# Reshaping a minibinder against the ATP synthase delta subunit

An exposed leucine lay at the heart of the modelled binding site on the delta subunit of bacterial ATP synthase. It belonged to a hydrophobic strip running across the target's helices, with lysines and glutamates along the margins. An 86-residue minibinder covered this surface, mainly with its first and third helices.

Target sequence: MAKTSPKQYAVALYEAAKDLSGKELASVLKDFVSIIARDHKLKQAGKIVEEFLHHGKKQEGIMEIEITSARELDDKTVEKIKNSFGDKVEATVKIDEEILGGIKIKTDDKILDGSLKTQLLKLKESII

Starting binder sequence: MKTLKEKKEFREEVKFLLEFLIKLFTAETEEDLEELYEEYISNEENEEIVLEVLKEMAKDEDGDEEVGEYKIKKLKEYIKKYKKKK

Predicted structure:
């Protein structure tokens, strides 16, 4: 018995819609939501939208990064960070003073943690 | 062939339309429909594509969808009522 996940709905939608616009896109989206409604999956719709956006960015070669900083970053610094990851990068910046200093960068695959908090924790562990 | 800007616009348009449709399917009251109009339709930038979606929904004339003709009619009435306000 197969169970359709939000990601599976999202991938199917992306493939059906990716080359459409206007009237054709409207028709596909209407049909898609009707199917989700008949399958009683409307409560999962928020997750389906999230998975659609994520899948689309991956298919288009866009790398998503999350930059966490203890302090506000200027646009120039954000752009330098983005450029170190490639030409097609989308960044979300959030402020978390609890990291004390430095930055943490999260991608789909890994976390690059250069925060002061982590460096101090590593030092603490090495003083055994 | 789409540019990076056009690809981003596509993803955001799909997100916008999906959120509109989901809220339309789950709307229960006239207050829900009025909020839906204000959030998704009152902005002239989005009106054209939302109208296209409503046209596609109206083609399911059996009225067996959770949306039904009533919700579509109310939204069209709000569009006519508020579009004349300039």
């Amino acid at each position: 018995m197969a169970k359709t996940s939000p990601k599976q709905y999202a991938v199917a939608l992306y493939e059906a819609a990716k080359d459409l616009s206007g009237k054709e896109l409207a028709s596909v989206l209407k049909d898609f939501v009707s199917i989700i409604a008949r399958d009683h999956k409307l409560k999962q719709a928020g997750k389906i939208v999230e998975e659609f956006l994520h899948h689309g960015k991956k298919q288009e070669g866009i790398m998503e990064i999350e930059i966490t900083s203890a302090r506000e970053l200027d646009d120039k610094t954000v752009e330098k960070i983005k450029n170190s990851f490639g030409d097609k990068v989308e960044a979300t910046v959030k402020i978390d003073e609890e990291i004390l200093g430095g930055i943490k960068i999260k991608t789909d695959d890994k976390i690059l943690d250069g925060s002061l908090k982590t460096q101090l924790l590593k030092l603490k562990e090495s003083i055994i | 062939m789409k540019t990076l800007k056009e690809k981003k616009e596509f993803r955001e348009e799909v997100k916008f339309l999906l959120e509109f449709l989901i809220k339309l399917f789950t709307a229960e009251t006239e207050e829900d429909l009025e909020e839906l109009y204000e959030e998704y339709i009152s902005n002239e930038e989005n009106e054209e594509i939302v109208l296209e979606v409503l046209k596609e929904m109206a083609k399911d004339e059996d009225g067996d969808e959770e949306v039904g003709e009533y919700k579509i009619k109310k939204l069209k009435e709000y569009i006519k009522k508020y579009k004349k306000k300039k």

All structures and outcomes here came from computation, and no affinity was measured. Each variant carried several binder mutations and was compared with the reference, the best design up to that point.

## Helix 1 and its flanks

K7→Q/E52→L was predicted to leave the stability of the complex about unchanged. In helix 1, Q7 rested against target E60 as the lysine had. In helix 3, L52 stayed on target K23 and exchanged A26 for G22. Neither original residue had formed a salt bridge with the target, which may explain why their charges were dispensable. The starting design remained the reference.

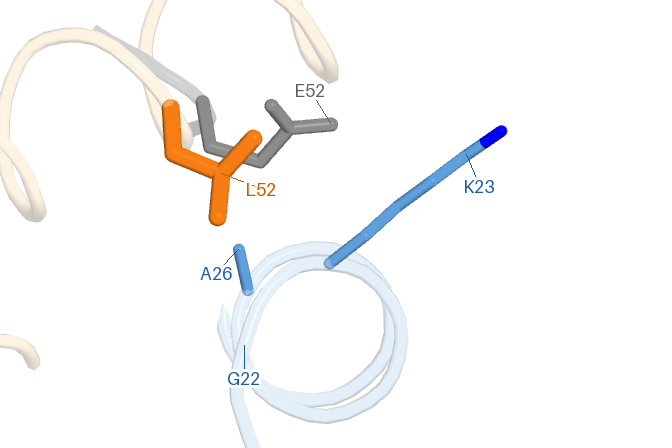
Binder mutation E52→L beside target G22, K23 and A26, with the old side chain gray, the new one orange and target residues blue. Here and below, any dashes link polar atoms that lie close in one sampled model; the text follows the consensus of the predictions, so the two can differ.

V14→F/L18→V was predicted to destabilize the complex. Both positions faced the hydrophobic strip. F14 kept target F52 and reached L13, L29 and V49, but left L25. The shorter V18 held on to target L29 and V49 while losing L13 and F32. Shifting bulk one turn along the helix apparently fitted the surface less well, although either mutation could have been responsible.

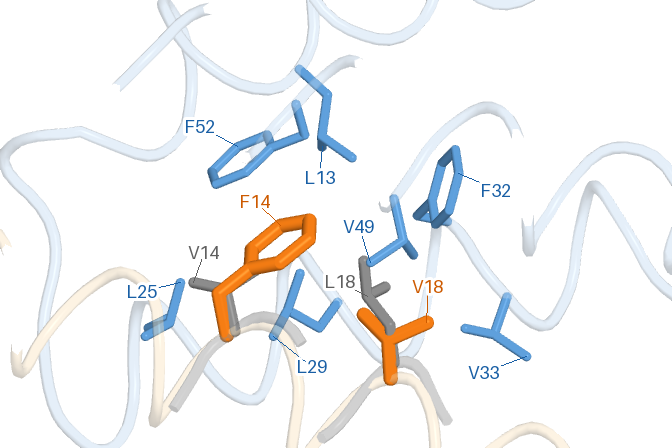
Binder V14→F/L18→V among target L13, L25, L29, F32, V49 and F52.

The models also predicted destabilization for F10→M/V14→I/L17→R. The binder's F10 ring had spanned target Y14, A17, K18, L25 and F52, whereas methionine touched only K18. I14 added a contact with target L29, and R17 brought a charged side chain against L25 and L29. The lost ring packing and the charge beside leucines were both plausible costs.

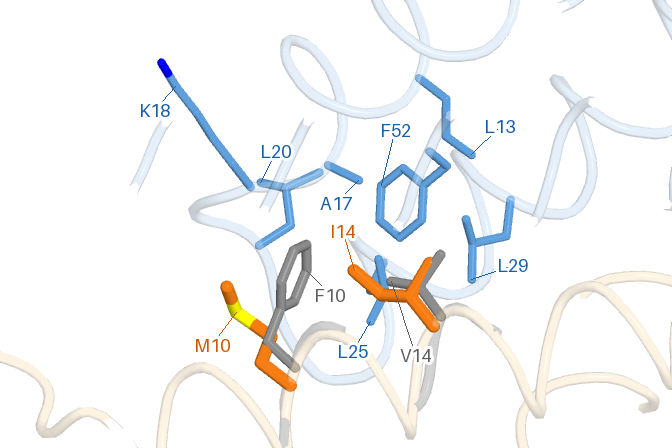
Binder F10→M/V14→I near target A17, K18, L25, L29 and F52.

With K8→N/V14→W, the complex was again predicted to be less stable. Position 8 had no steady target contact in either form. W14 retained target L25 and F52 and extended to Y14, A17 and K18. Meanwhile, binder F10 lost A17 and K18, and binder K2 lost its hydrogen bond to the K18 backbone. The tryptophan seemed to gain its contacts at its neighbors' expense.

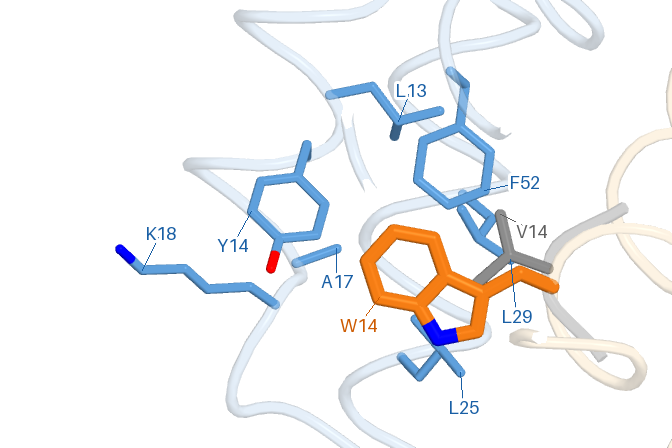
Binder V14→W with target Y14, A17, K18, L25 and F52.

L18→F/K59→A had no clear effect on predicted stability. F18 kept target F32 and V49, giving up L13 and L29 for V33, I36, A45 and I48. This part of the strip evidently had room for a ring. A59 removed a positive charge near target K23, but the two changes together brought no net gain, and the reference stayed the same.

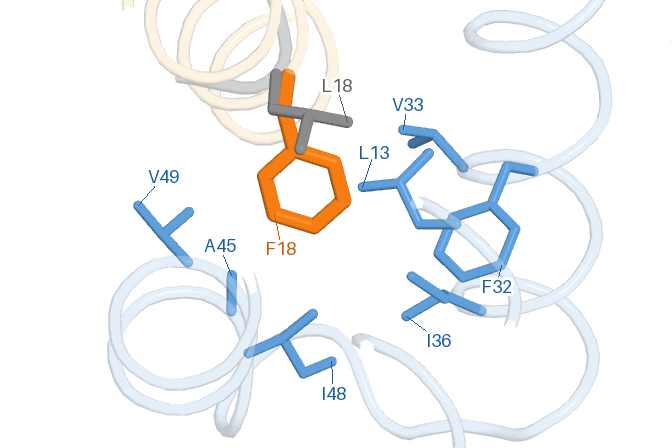
Binder L18→F among target F32, V33, I36, A45, I48 and V49.

K2→L/E56→I/E65→S was likewise predicted to be neutral. L2 gave up the hydrogen bond to the backbone of target K18, suggesting that this bond was not essential. I56 lay on target A26 and S27 just as the glutamate had, and S65 lost only a glancing contact with S34.

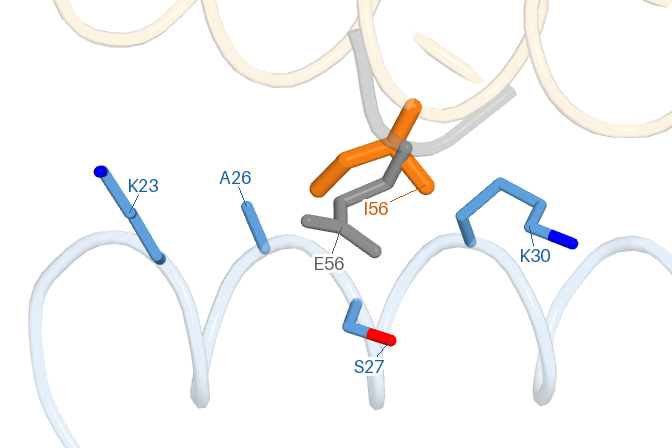
Binder E56→I beside target K23, A26, S27 and K30.

## The charged margin and the middle of the strip

F10→L/R11→H/E19→Q was predicted to destabilize the complex. L10 reached target K18 and L25 but no longer Y14, A17 or F52. Binder R11 had formed salt bridges with target E60 and E90. Histidine, shorter and mostly uncharged, lost both while still touching G56 and K57. Q19 dropped a marginal contact with target V49. The changes at positions 10 and 11 were the likelier causes, but their effects could not be separated.

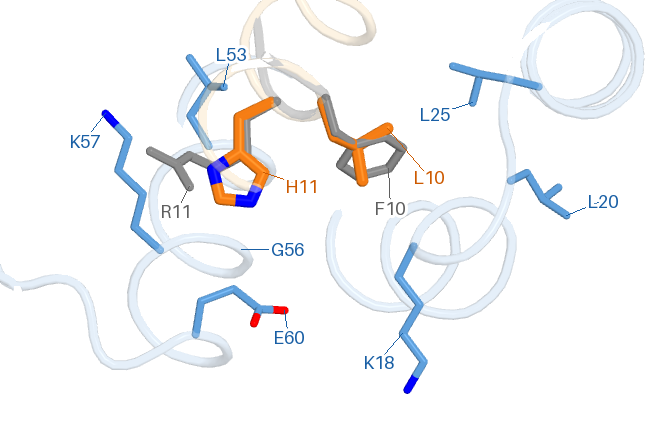
Binder F10→L/R11→H near target K18, L25, G56, K57 and E60.

L21→Q/E66→Q was predicted to stabilize the complex and became the reference. Binder L21 had packed against target L29 and V33. Glutamine kept the V33 contact and formed a hydrogen bond to the L29 backbone. A polar side chain can suit a hydrophobic surface when its methylenes pack and its tip finds a partner, as seemed to happen here. In helix 4, E66 had only grazed target A37 and L42, and Q66 made no steady contact, though removing its charge may also have contributed.

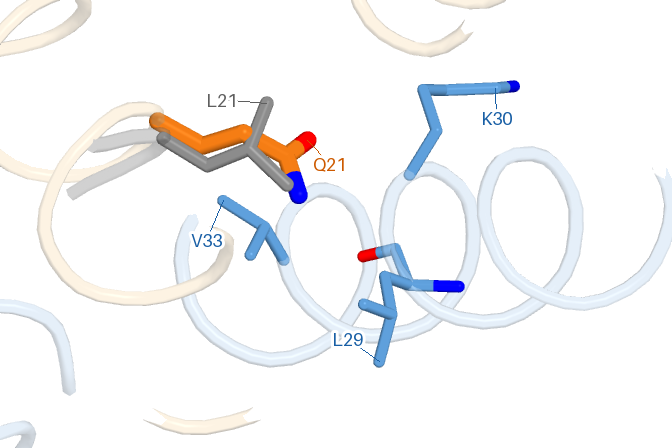
Binder L21→Q with target L29, K30 and V33.

On that background, L18→I/F25→Y/G63→V was predicted to stabilize the complex further. I18 kept target F32 and V49 and traded L29 for L13 and V33. Y25 covered the same target residues as the phenylalanine, namely V33, A37 and L42. V63 packed against target K30, where glycine had offered no side chain. A closer fit in the strip and extra packing at its edge could both have helped. All three mutations joined Q21 and Q66 in the new reference.

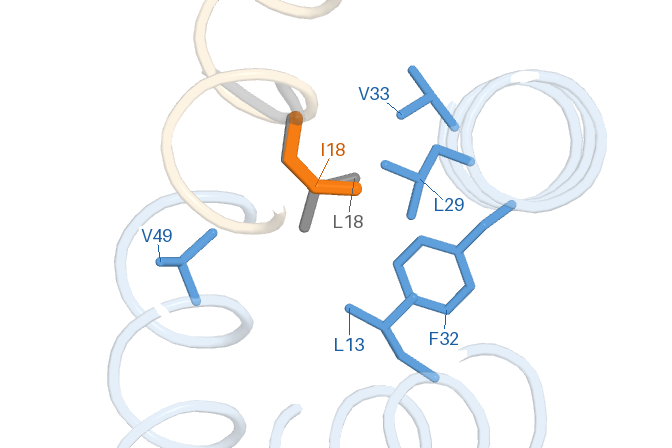
Binder L18→I among target L13, L29, F32, V33 and V49.

## The rim and the face of helix 3

Predicted stability barely moved with F10→H/K86→Q, so the reference was retained. H10 lost target L25 and F52 but still packed against A17 and K18, and it formed hydrogen bonds to the backbones of A17 and L20. Those bonds, which methionine and leucine side chains cannot make, may have compensated for the lost packing. Position 86 made no steady target contact before or after.

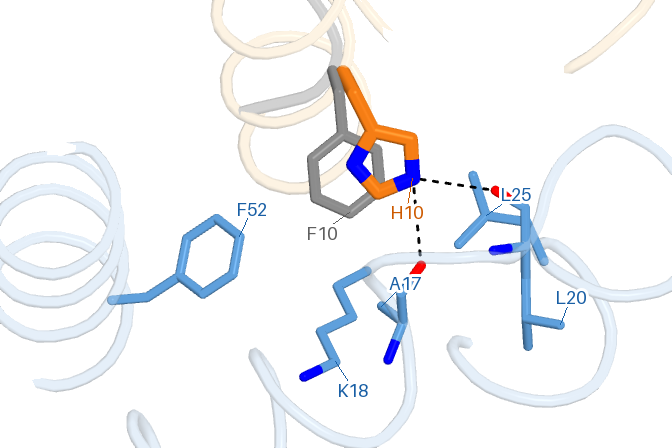
Binder F10→H near target A17, K18, L20, L25 and F52.

K7→G/E52→L was predicted neither to stabilize nor to destabilize the complex. Glycine left only a faint contact with target E60, and L52 moved from target K23 and A26 to G22. Together with the earlier glutamine variant, this suggested that the lysine at position 7 contributed little.

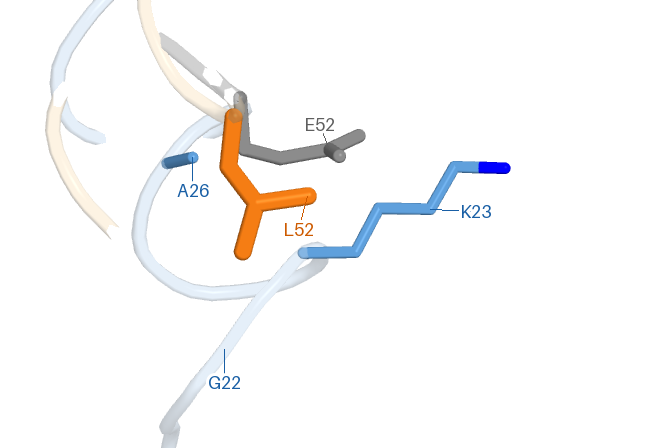
Binder E52→L next to target G22, K23 and A26.

For V53→W/M57→D, the prediction was a large destabilization. W53 still contacted only target A26, so its much greater bulk found no new partner. Binder M57 had packed against target K30, whereas the short D57 hardly reached it and formed no salt bridge despite its opposite charge. In helix 1, V14 lost target L13 and I18 lost V33. Crowding at position 53, lost packing at 57 or both may have disturbed the wider interface.

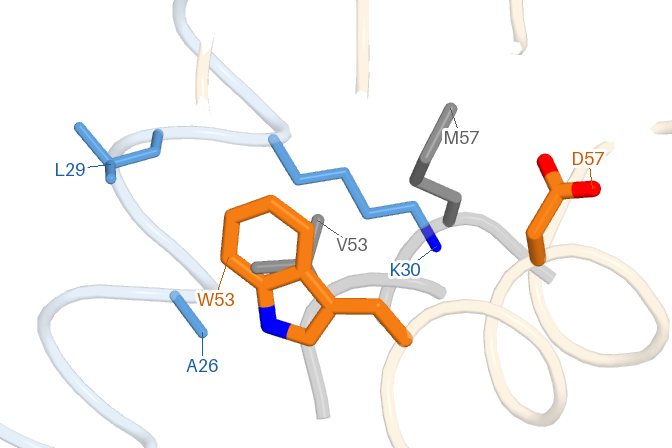
Binder V53→W/M57→D against target A26, L29 and K30.

K2→R/F10→H/E52→L matched the reference in predicted stability and was not carried forward. R2 kept the hydrogen bond to the backbone of target K18 and added one to that of L20. H10 again bonded to the target backbone at A17 and L20, and L52 again settled on G22. Additional hydrogen bonds at this rim brought no net benefit, perhaps because water could satisfy the same groups.

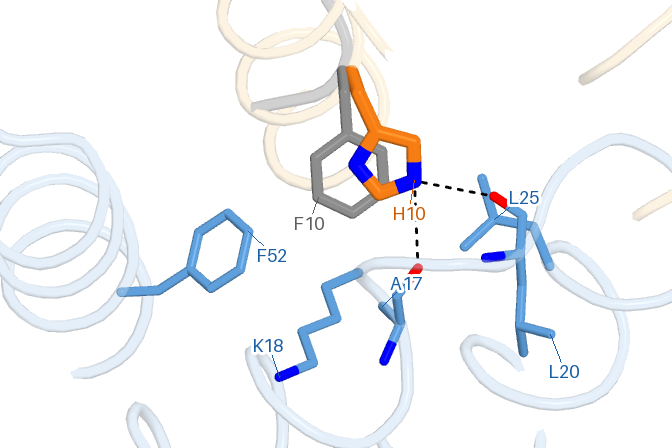
Binder F10→H with target A17, K18, L20, L25 and F52.

## Along the target helix from K23 to S34

L4→Q/Q21→N/E52→Y was predicted to destabilize the complex. N21, one methylene shorter than glutamine, still touched target V33 but lost the hydrogen bond to the L29 backbone. Q4 largely withdrew from target K88, and Y52 kept K23 but lost A26. Binder R11 also lost its salt bridge with target E90. The result fitted a need for glutamine's reach at position 21 without establishing it.

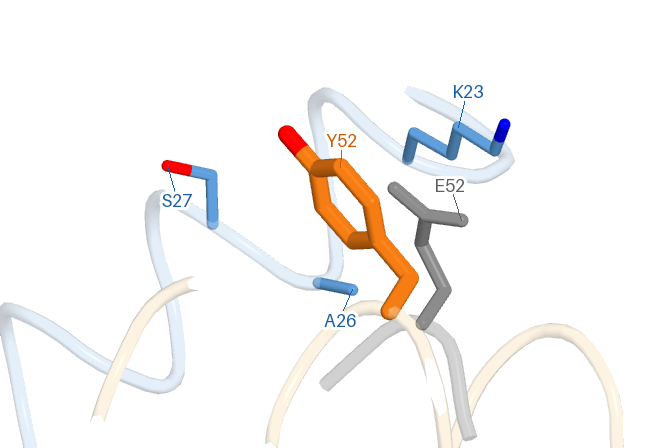
Binder E52→Y beside target K23, A26 and S27.

L17→Y/Q21→M also lowered the predicted stability of the complex. Y17 touched only target L29, as the leucine had. M21 packed against target L29, K30 and V33 but could not supply the backbone hydrogen bond. Its broader packing may have been worth less than that bond, although the bulkier tyrosine could also have carried the penalty.

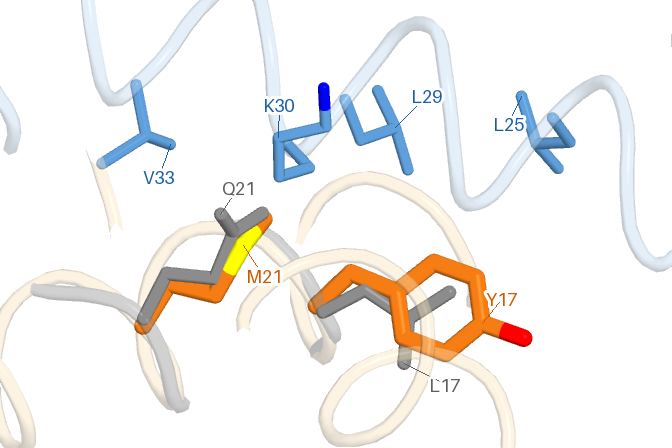
Binder L17→Y/Q21→M around target L25, L29, K30 and V33.

I22→E/E52→Y was predicted to destabilize the complex severely, and the binder shifted on the target. I22 had packed against target A45, whereas glutamate only brushed G46. Y52 left target K23 and A26 to pack against K30 and form a hydrogen bond with S34. Binder L4 lost target K88, and F10 lost K18. A carboxylate at a hydrophobic contact was a plausible trigger for the shift, but the tyrosine's share remained unknown.

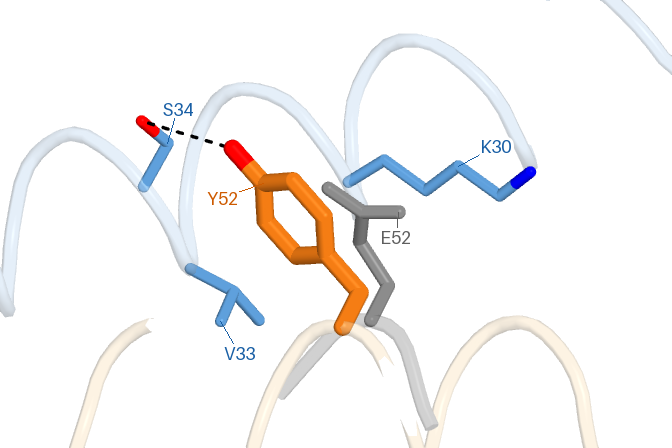
Binder E52→Y near target K30, V33 and S34, with the old binder laid onto the new pose.

## What the delta subunit wants from a binder

The best design overall carried L18→I/L21→Q/F25→Y/G63→V/E66→Q. It was predicted to form a far more stable complex than the starting design, with a confidently modelled interface. In this model, Q66 also formed hydrogen bonds with target S34, an interaction absent when that mutation first appeared.

Final binder sequence: MKTLKEKKEFREEVKFLIEFQIKLYTAETEEDLEELYEEYISNEENEEIVLEVLKEMAKDEDVDEQVGEYKIKKLKEYIKKYKKKK

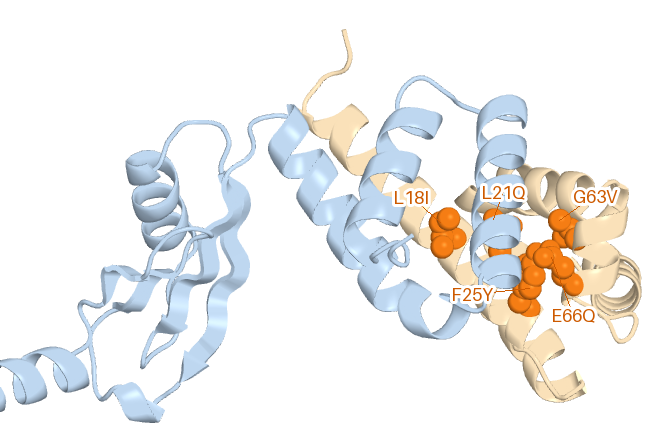
The whole final complex, with the target pale blue, the binder pale orange and side chains that differ from the start shown as orange spheres.

Because mutations always came in groups, the preferences at single positions remained inferences. Along helix 1, the predictions favored hydrophobic side chains of matched size: valine at 14 against target L13 and F52, leucine at 17 against L29, isoleucine at 18 against L13, F32, V33 and V49, and isoleucine at 22 against A45. They favored an aromatic ring at 25 over target V33, A37 and L42, and phenylalanine or a hydrogen-bonding histidine at 10 beside A17 and K18.

The favored polar anchors were glutamine at 21, reaching the backbone of target L29, and arginine at 11, pairing with E60 and E90. Helix 3 fared best with a small side chain at 53 over target A26 and methionine at 57 along K30, which V63 also contacted from helix 4. Binder positions 2, 7, 56 and 59 tolerated the changes tried, and 52 accepted leucine.

The predictions disfavored variants with extra bulk at binder positions 14, 17 or 53, valine at 18, tyrosine at 52, or new charges at 17, 22 or 57. They also disfavored those that replaced the ring at 10 with an aliphatic side chain or gave up the polar anchors at 11 and 21.